Mutating a nanobody against a Clostridium nuclease domain

The target is the Phage-Barnase-EndoU-ColicinE5/D-RelE like nuclease 3 domain-containing protein from Clostridium.

Target sequence: MVDLKRYHRIGRIPKGVSAIVGFTYSGNVYASPGVLKHIRKRHSKQLSKKILCNLESTIKDIIQSPHFVGVNVSSKGVSLELIKKIDLPILLALDIDKKQNYIYVASMYPISSSKVENRIHNGKLMKIKF

Starting nanobody, numbered sequentially along the chain: DVQLVESGGGVVQPGGSLRLSCVASGYTSSIYWVGWYRQAPGKEREKVAHIWAGGYTDYADSAKGRFTISRDESKNTVYLQMNSLRPEDTAAYYCRAYVLYADRSYWGQGTLVTVSS

Co-folded model of the target and the binder:
């Protein structure tokens, strides 16, 4: 359950993304107070210094204009995956709260080009044309 | 589980049109995308078009400008409108649906399209 008083809105899902995944009623994406610290703790060795120094703006940029869109389904639920090729392909994972129709930043990390190609081939990622 | 039944194939002259239908039944609320694929004799099965859960469409280069994928959700039906048909469009056409929560796709049995002068 997201407490919106403690979370801030970090972006909005574009219509092009919603057209692929078919859910996101408000389109707003929220960030918990600690999510940037969590990303640094988990992925600082994998992310470039430019990205690490600009985490929030990088997250906003990926939300606004991703290059690839997909979803991941696990025992915890559904996450939206937005990928943008910056210095490497960077994956922004967004958790979806279906009960409250909200989207939250979960993590951000690099993904190999071969994994992107495999996921496109398997129909799990869609390249966005704007 | 999802069942897919294609219809609308047939024989048509070059330059003609056909509309294929794919009726889905079963657990259809979890469909992430529906696509049309085709297989000509002696060739591998290839993507023609997809329509995604939110309505986004994408096409193979060979289909762009000539084919249109669309959906009528009230009938659980996806259409492929094929215009300006060419002999190289001759193939068996298959409907494919990817079901997100099952993490798998389902295929129809196919419908034959023959474009001959």
């Amino acid at each position: 359950m997201v407490d919106l008083k403690r979370y801030h809105r970090i972006g909005r899902i574009p219509k092009g993304v919603s057209a692929i995944v078919g859910f996101t009623y408000s389109g707003n994406v929220y960030a918990s107070p600690g999510v940037l610290k969590h990303i640094r703790k988990r992925h600082s060795k994998q992310l470039s210094k430019k990205i690490l120094c600009n985490l929030e703006s990088t997250i906003k940029d990926i939300i606004q204009s991703p290059h690839f869109v997909g979803v991941n389904v696990s025992s915890k639920g559904v996450s939206l995956e937005l990928i943008k090729k910056i210095d490497l392909p960077i994956l922004l994972a967004l958790d979806i709260d279906k009960k409250q129709n909200y989207i939250y930043v979960a993590s951000m990390y690099p993904i190999s080009s071969s994994k992107v190609e495999n996921r496109i081939h398997n129909g799990k990622l869609m390249k966005i044309k704007f | 589980d999802v069942q897919l039944v294609e219809s609308g194939g047939g024989v048509v002259q070059p330059g003609g049109s056909l509309r294929l239908s794919c009726v889905a039944s079963g657990y259809t609320s979890s469909i992430y995308w529906v696509g049309w694929y085709r297989q000509a004799p002696g060739k591998e099965r290839e993507k023609v078009a997809h329509i995604w859960a939110g309505g986004y469409t994408d096409y193979a280069d060979s289909a762009k400008g000539r084919f249109t994928i669309s959906r009528d959700e009230s009938k659980n039906t996806v259409y492929l409108q094929m215009n300006s048909l060419r002999p190289e469009d001759t193939a068996a056409y298959y409907c494919r649906a990817y079901v997100l929560y099952a993490d798998r796709s389902y295929w129809g049995q196919g419908t034959l399209v023959t474009v001959s002068s």

All structures here are computed, and so is every verdict on whether a mutation strengthens, weakens or preserves binding.

Round 1. The binder's CDR2 takes Y to W at position 56, and its CDR3 takes L to N at position 100. The variant should, by prediction, bind less tightly than the starting design. Neither settles into a reliable pose, so contacts cannot explain the difference, and both mutations are dropped.

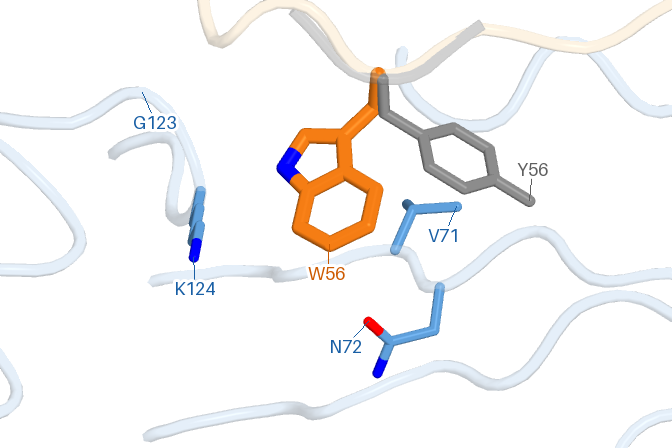
Y to W at position 56, with the old binder laid onto the new pose, shows the old side chain in gray, the new in orange, and target V71, N72, G123 and K124 in blue. In every panel, a dashed line is a polar contact in that particular model; only those that persist from model to model count as bonds in the text.

Round 2. With Y to Q at position 32, in CDR1, the variant is predicted to bind worse. An aromatic ring gives way to a flexible polar side chain, but the placement on the target stays too uncertain to supply a reason. The starting design stands.

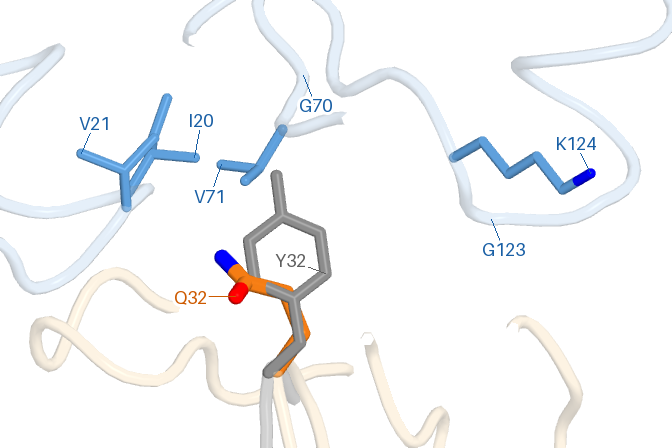
Y to Q at position 32 is shown with target I20, V21, V71 and G123.

Round 3. After D to S at position 58, in CDR2, the computed affinity decreases. Serine is shorter and uncharged, though again there is no dependable pose to show whether that matters. Aspartate stays.

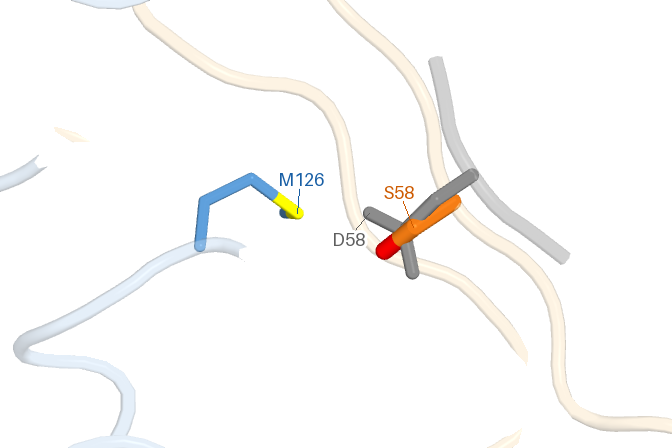
D to S at position 58 is shown with target M126.

Round 4. Taken together, I to F at position 31 and Y to F at position 32 appear in the model to favor binding. A well-defined pose emerges, with binder F32 against target V21 and V71, nonpolar partners suited to a phenyl ring. Its CDR1 neighbor F31 makes no consistent target contact. This round alone cannot divide the credit, and the pair becomes part of the best design so far.

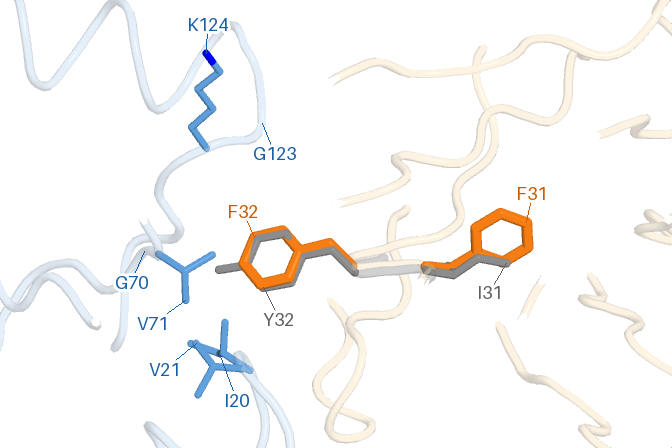
I to F at position 31 and Y to F at position 32 are shown with target I20, V21, V71 and G123.

Round 5. The mutations are Y to L at position 56 and Y to R at position 98, in CDR3. Judged against the best design so far, the modelled hold is much looser. Beforehand, binder Y56 rests on target A19, I20 and M126 and shares a backbone hydrogen bond with A19, while binder Y98 only grazes target N122 and K124. Afterward the pose is uncertain. Leucine may cover the nonpolar patch poorly, or arginine may be repelled by target K124. Neither is kept.

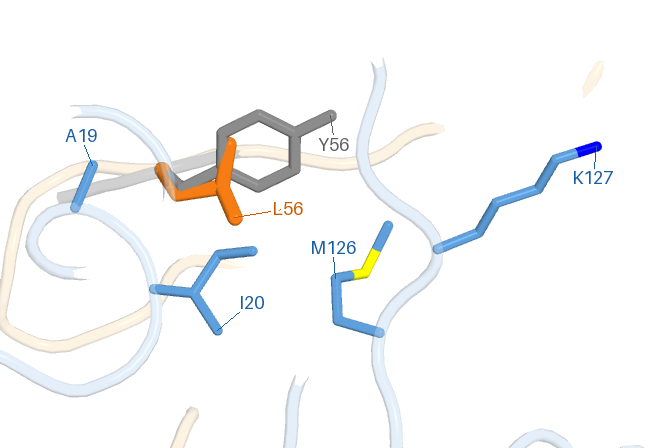
Y to L at position 56 is shown with target A19, I20 and M126, the variant laid onto the earlier design's pose.

Round 6. Applied to this binder, A to L at position 53, in CDR2, is predicted to be about neutral. The backbone hydrogen bond from binder A53 to target I20 gives way to leucine packing against target V21. The two effects may roughly cancel, and alanine is retained.

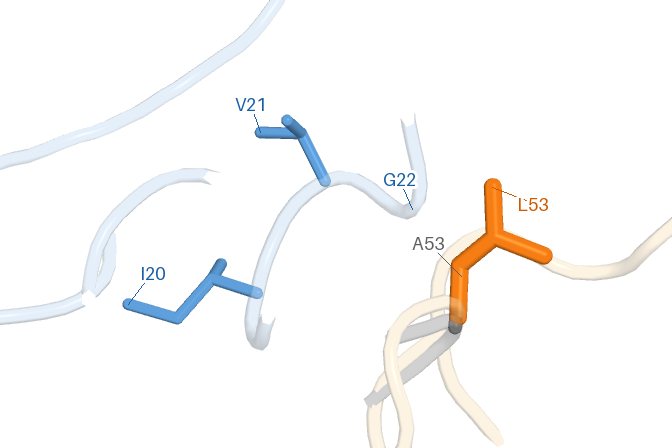
A to L at position 53 is shown with target I20, V21 and G22.

Round 7. The variant with A to G at position 53 is expected to bind far less tightly than the best design so far. Glycine could still form the backbone bond to target I20, yet no reliable pose remains. Since both alanine and leucine serve here, the added flexibility of glycine may unsettle the loop. The mutation is discarded.

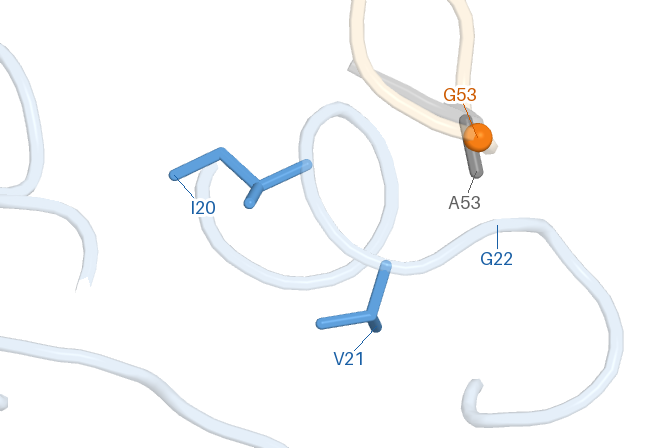
A to G at position 53 is shown with target I20, V21 and G22.

Round 8. Carrying F to Y at position 32 and W to Y at position 33, the variant binds much worse in the prediction. Before the change, binder F32 lies on target V21 and V71, and binder W33 both presses against target G123 and hydrogen-bonds to its backbone. Glycine leaves the main chain exposed to a flat ring, and tyrosine may not reproduce the indole's geometry there. The pose loses definition, and both mutations are set aside.

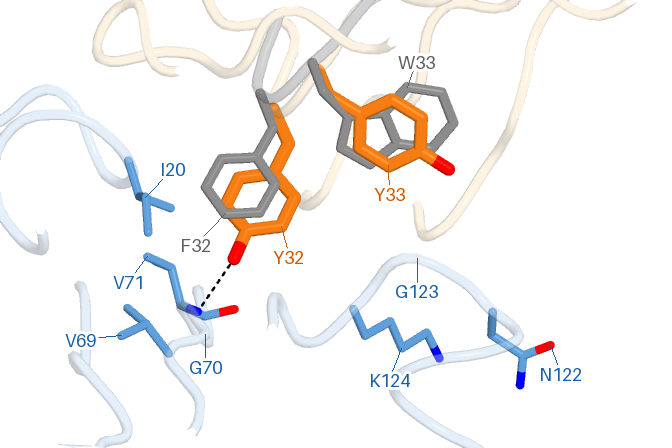
F to Y at position 32 and W to Y at position 33 are shown with target I20, V71, N122 and G123.

Round 9. With F to L at position 32 and D to Y at position 58, the predicted affinity falls sharply. Binder F32 touches the target's V21 and V71 and binder D58 touches its M126, but the variant cannot be placed with confidence. Leucine may underfill one site or tyrosine may crowd the other. Neither goes forward.

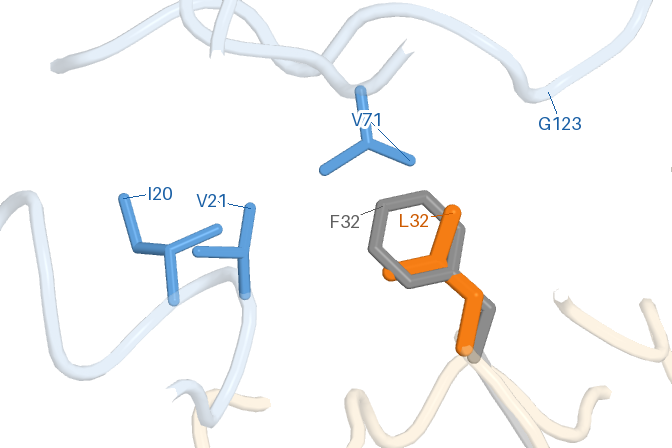
F to L at position 32 is shown with target I20, V21, V71 and G123.

Round 10. Taken on its own, F to Y at position 32 appears roughly binding-neutral in the model. Tyrosine gives up target V21, keeps its packing on V71 and adds a hydrogen bond to the V71 backbone. This tolerance points to the mutation at position 33 as the main liability in round 8. It also suggests that F31 supplies much of the gain in round 4, although its contacts do not show how. F32 is retained.

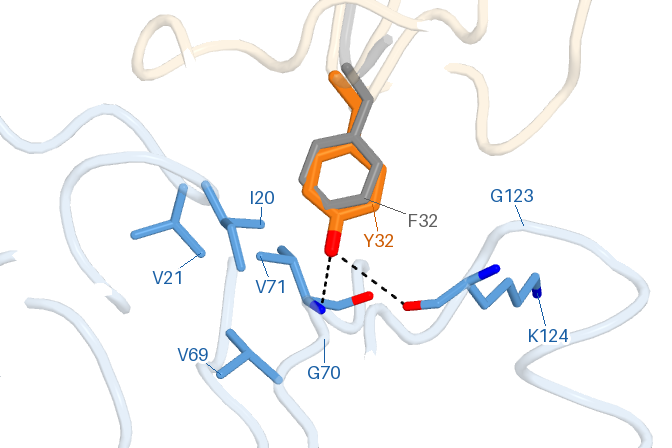
F to Y at position 32 is shown with target I20, V21, G70 and V71.

Round 11. The mutations are W to Y at position 52, in CDR2, and Y to W at position 98. Against the best design so far, the computed hold is much firmer. Binder Y52 sits on target I20 and M126, as tryptophan did. Where binder Y98 made only glancing contact, W98 lies against target N122, G123 and K124, plausibly because its broader ring covers more of that stretch.

Elsewhere, binder R96 gains a hydrogen bond to the backbone of target N122, binder F32 trades target V21 for I20, and binder D58 leaves target M126. Both mutations are carried forward, with their separate shares unknown.

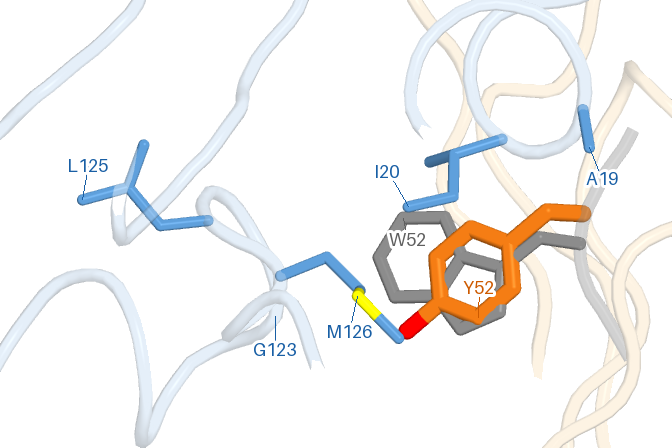
W to Y at position 52 is shown with target A19, I20, G123 and M126.

Round 12. Applied to this binder, Y to E at position 56 is predicted to be strongly detrimental. Glutamate preserves the backbone bond and packing with target A19 but loses I20 and M126. Binder F32 picks up target V21 and M126, evidently without making up the deficit. A charged side chain seems a poor substitute for a ring on this hydrophobic patch, and tyrosine stays.

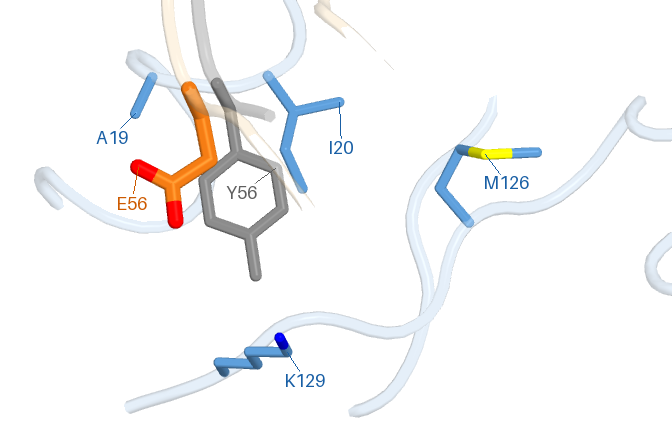
Y to E at position 56 is shown with target A19, I20, M126 and K129.

Round 13. The variant with Y to S at position 52 and R to S at position 96, in CDR3, is expected to bind far less tightly than the best design so far. Serine is probably too short to replace either the packing of binder Y52 on target I20 and M126 or the bond from binder R96 to the target's N122 backbone. No clear pose survives, and both mutations are dropped without a way to apportion the loss.

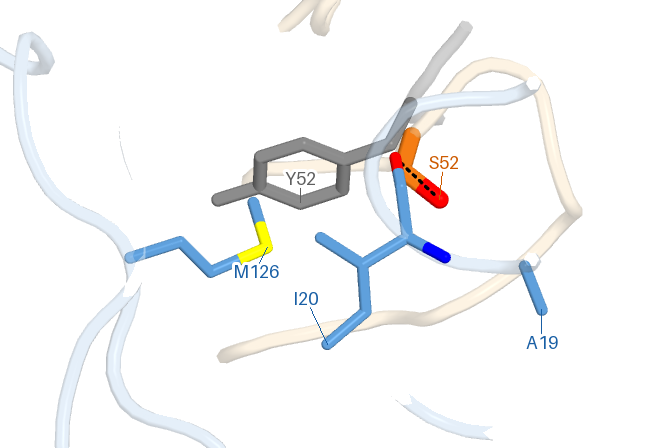
Y to S at position 52 is shown with target A19, I20 and M126.

Round 14. With G to W at position 55, in CDR2, and W to N at position 98, the variant is modelled as binding much worse. Binder G55 shares a backbone hydrogen bond with target A19, an approach that a bulky ring could obstruct. Asparagine also offers far less surface than binder W98 to target N122, G123 and K124. Either could account for the now uncertain pose, and neither is kept.

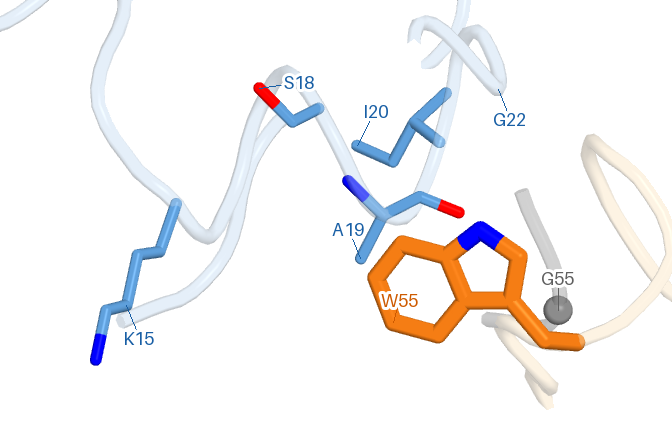
G to W at position 55 is shown with target S18, A19 and I20, the variant laid onto the earlier design's pose.

Round 15. After Y to T at position 101, in CDR3, the predicted affinity increases. Tyrosine has no persistent target contact, and threonine merely brushes target V73. So light a touch does not explain the gain, which might come from a change in loop shape. T101 joins the best design so far.

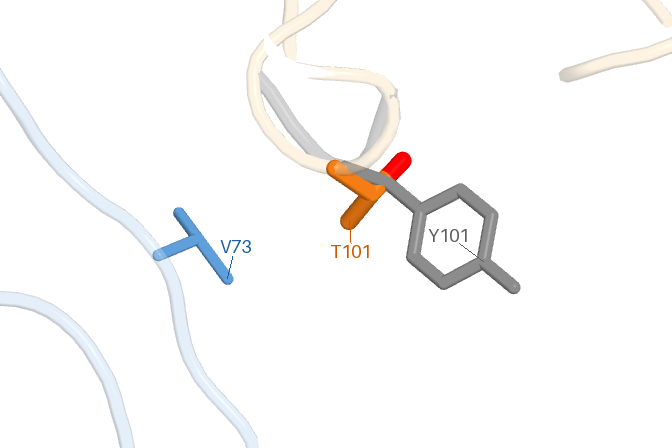
Y to T at position 101 is shown with target V73.

Round 16. On its own, D to Q at position 58 appears to leave computed binding about unchanged. Binder D58 by now forms a salt bridge with target K129, which glutamine exchanges for packing on target M126. The ion pair therefore seems replaceable, but aspartate is retained.

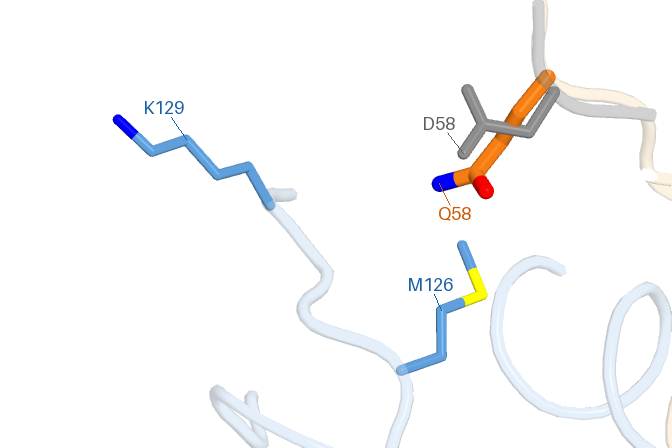
D to Q at position 58 is shown with target M126 and K129.

The best design overall is that of round 15, which differs from the start by F31, F32, Y52, W98 and T101. It has a confidently modelled interface and is predicted to bind far better than the starting nanobody.

Final sequence: DVQLVESGGGVVQPGGSLRLSCVASGYTSSFFWVGWYRQAPGKEREKVAHIYAGGYTDYADSAKGRFTISRDESKNTVYLQMNSLRPEDTAAYYCRAWVLTADRSYWGQGTLVTVSS

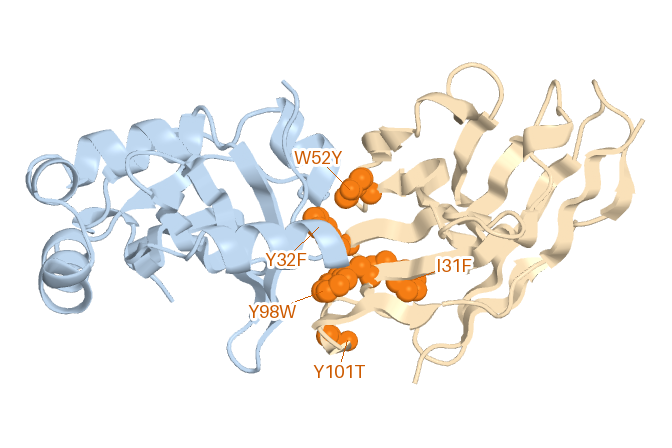
The final complex shows the target in pale blue, the binder in pale orange, and the side chains that differ from the start as orange spheres.

The predictions favor a binder that pairs its backbone with the target's helical A19 and I20 and surrounds that pairing with aromatic rings. Binder residues 53 to 56 supply the backbone hydrogen bonds, with alanine or leucine at 53 and glycine retained at 54 and 55. Binder Y52 and Y56 cover target I20 and M126. Along the target's strand, phenylalanine or tyrosine at binder position 32 meets V71, and binder L100 meets V71 and V73.

At target N122, G123 and K124, the favored design offers broad rings and hydrogen-bond donors through binder W33, W98 and R96. Binder D103 and D58 pair with target K124 and K129, although glutamine serves about as well at 58. Binder F31 and T101 also appear helpful despite little or no direct contact.

The predictions argue most clearly against glycine at binder position 53, glutamate at 56 and, by inference, tyrosine at 33. Smaller nonaromatic residues at 32, 52 or 56, serine at 96, tryptophan at 55, and arginine or asparagine at 98 also warrant caution, though much of that evidence comes from paired mutations.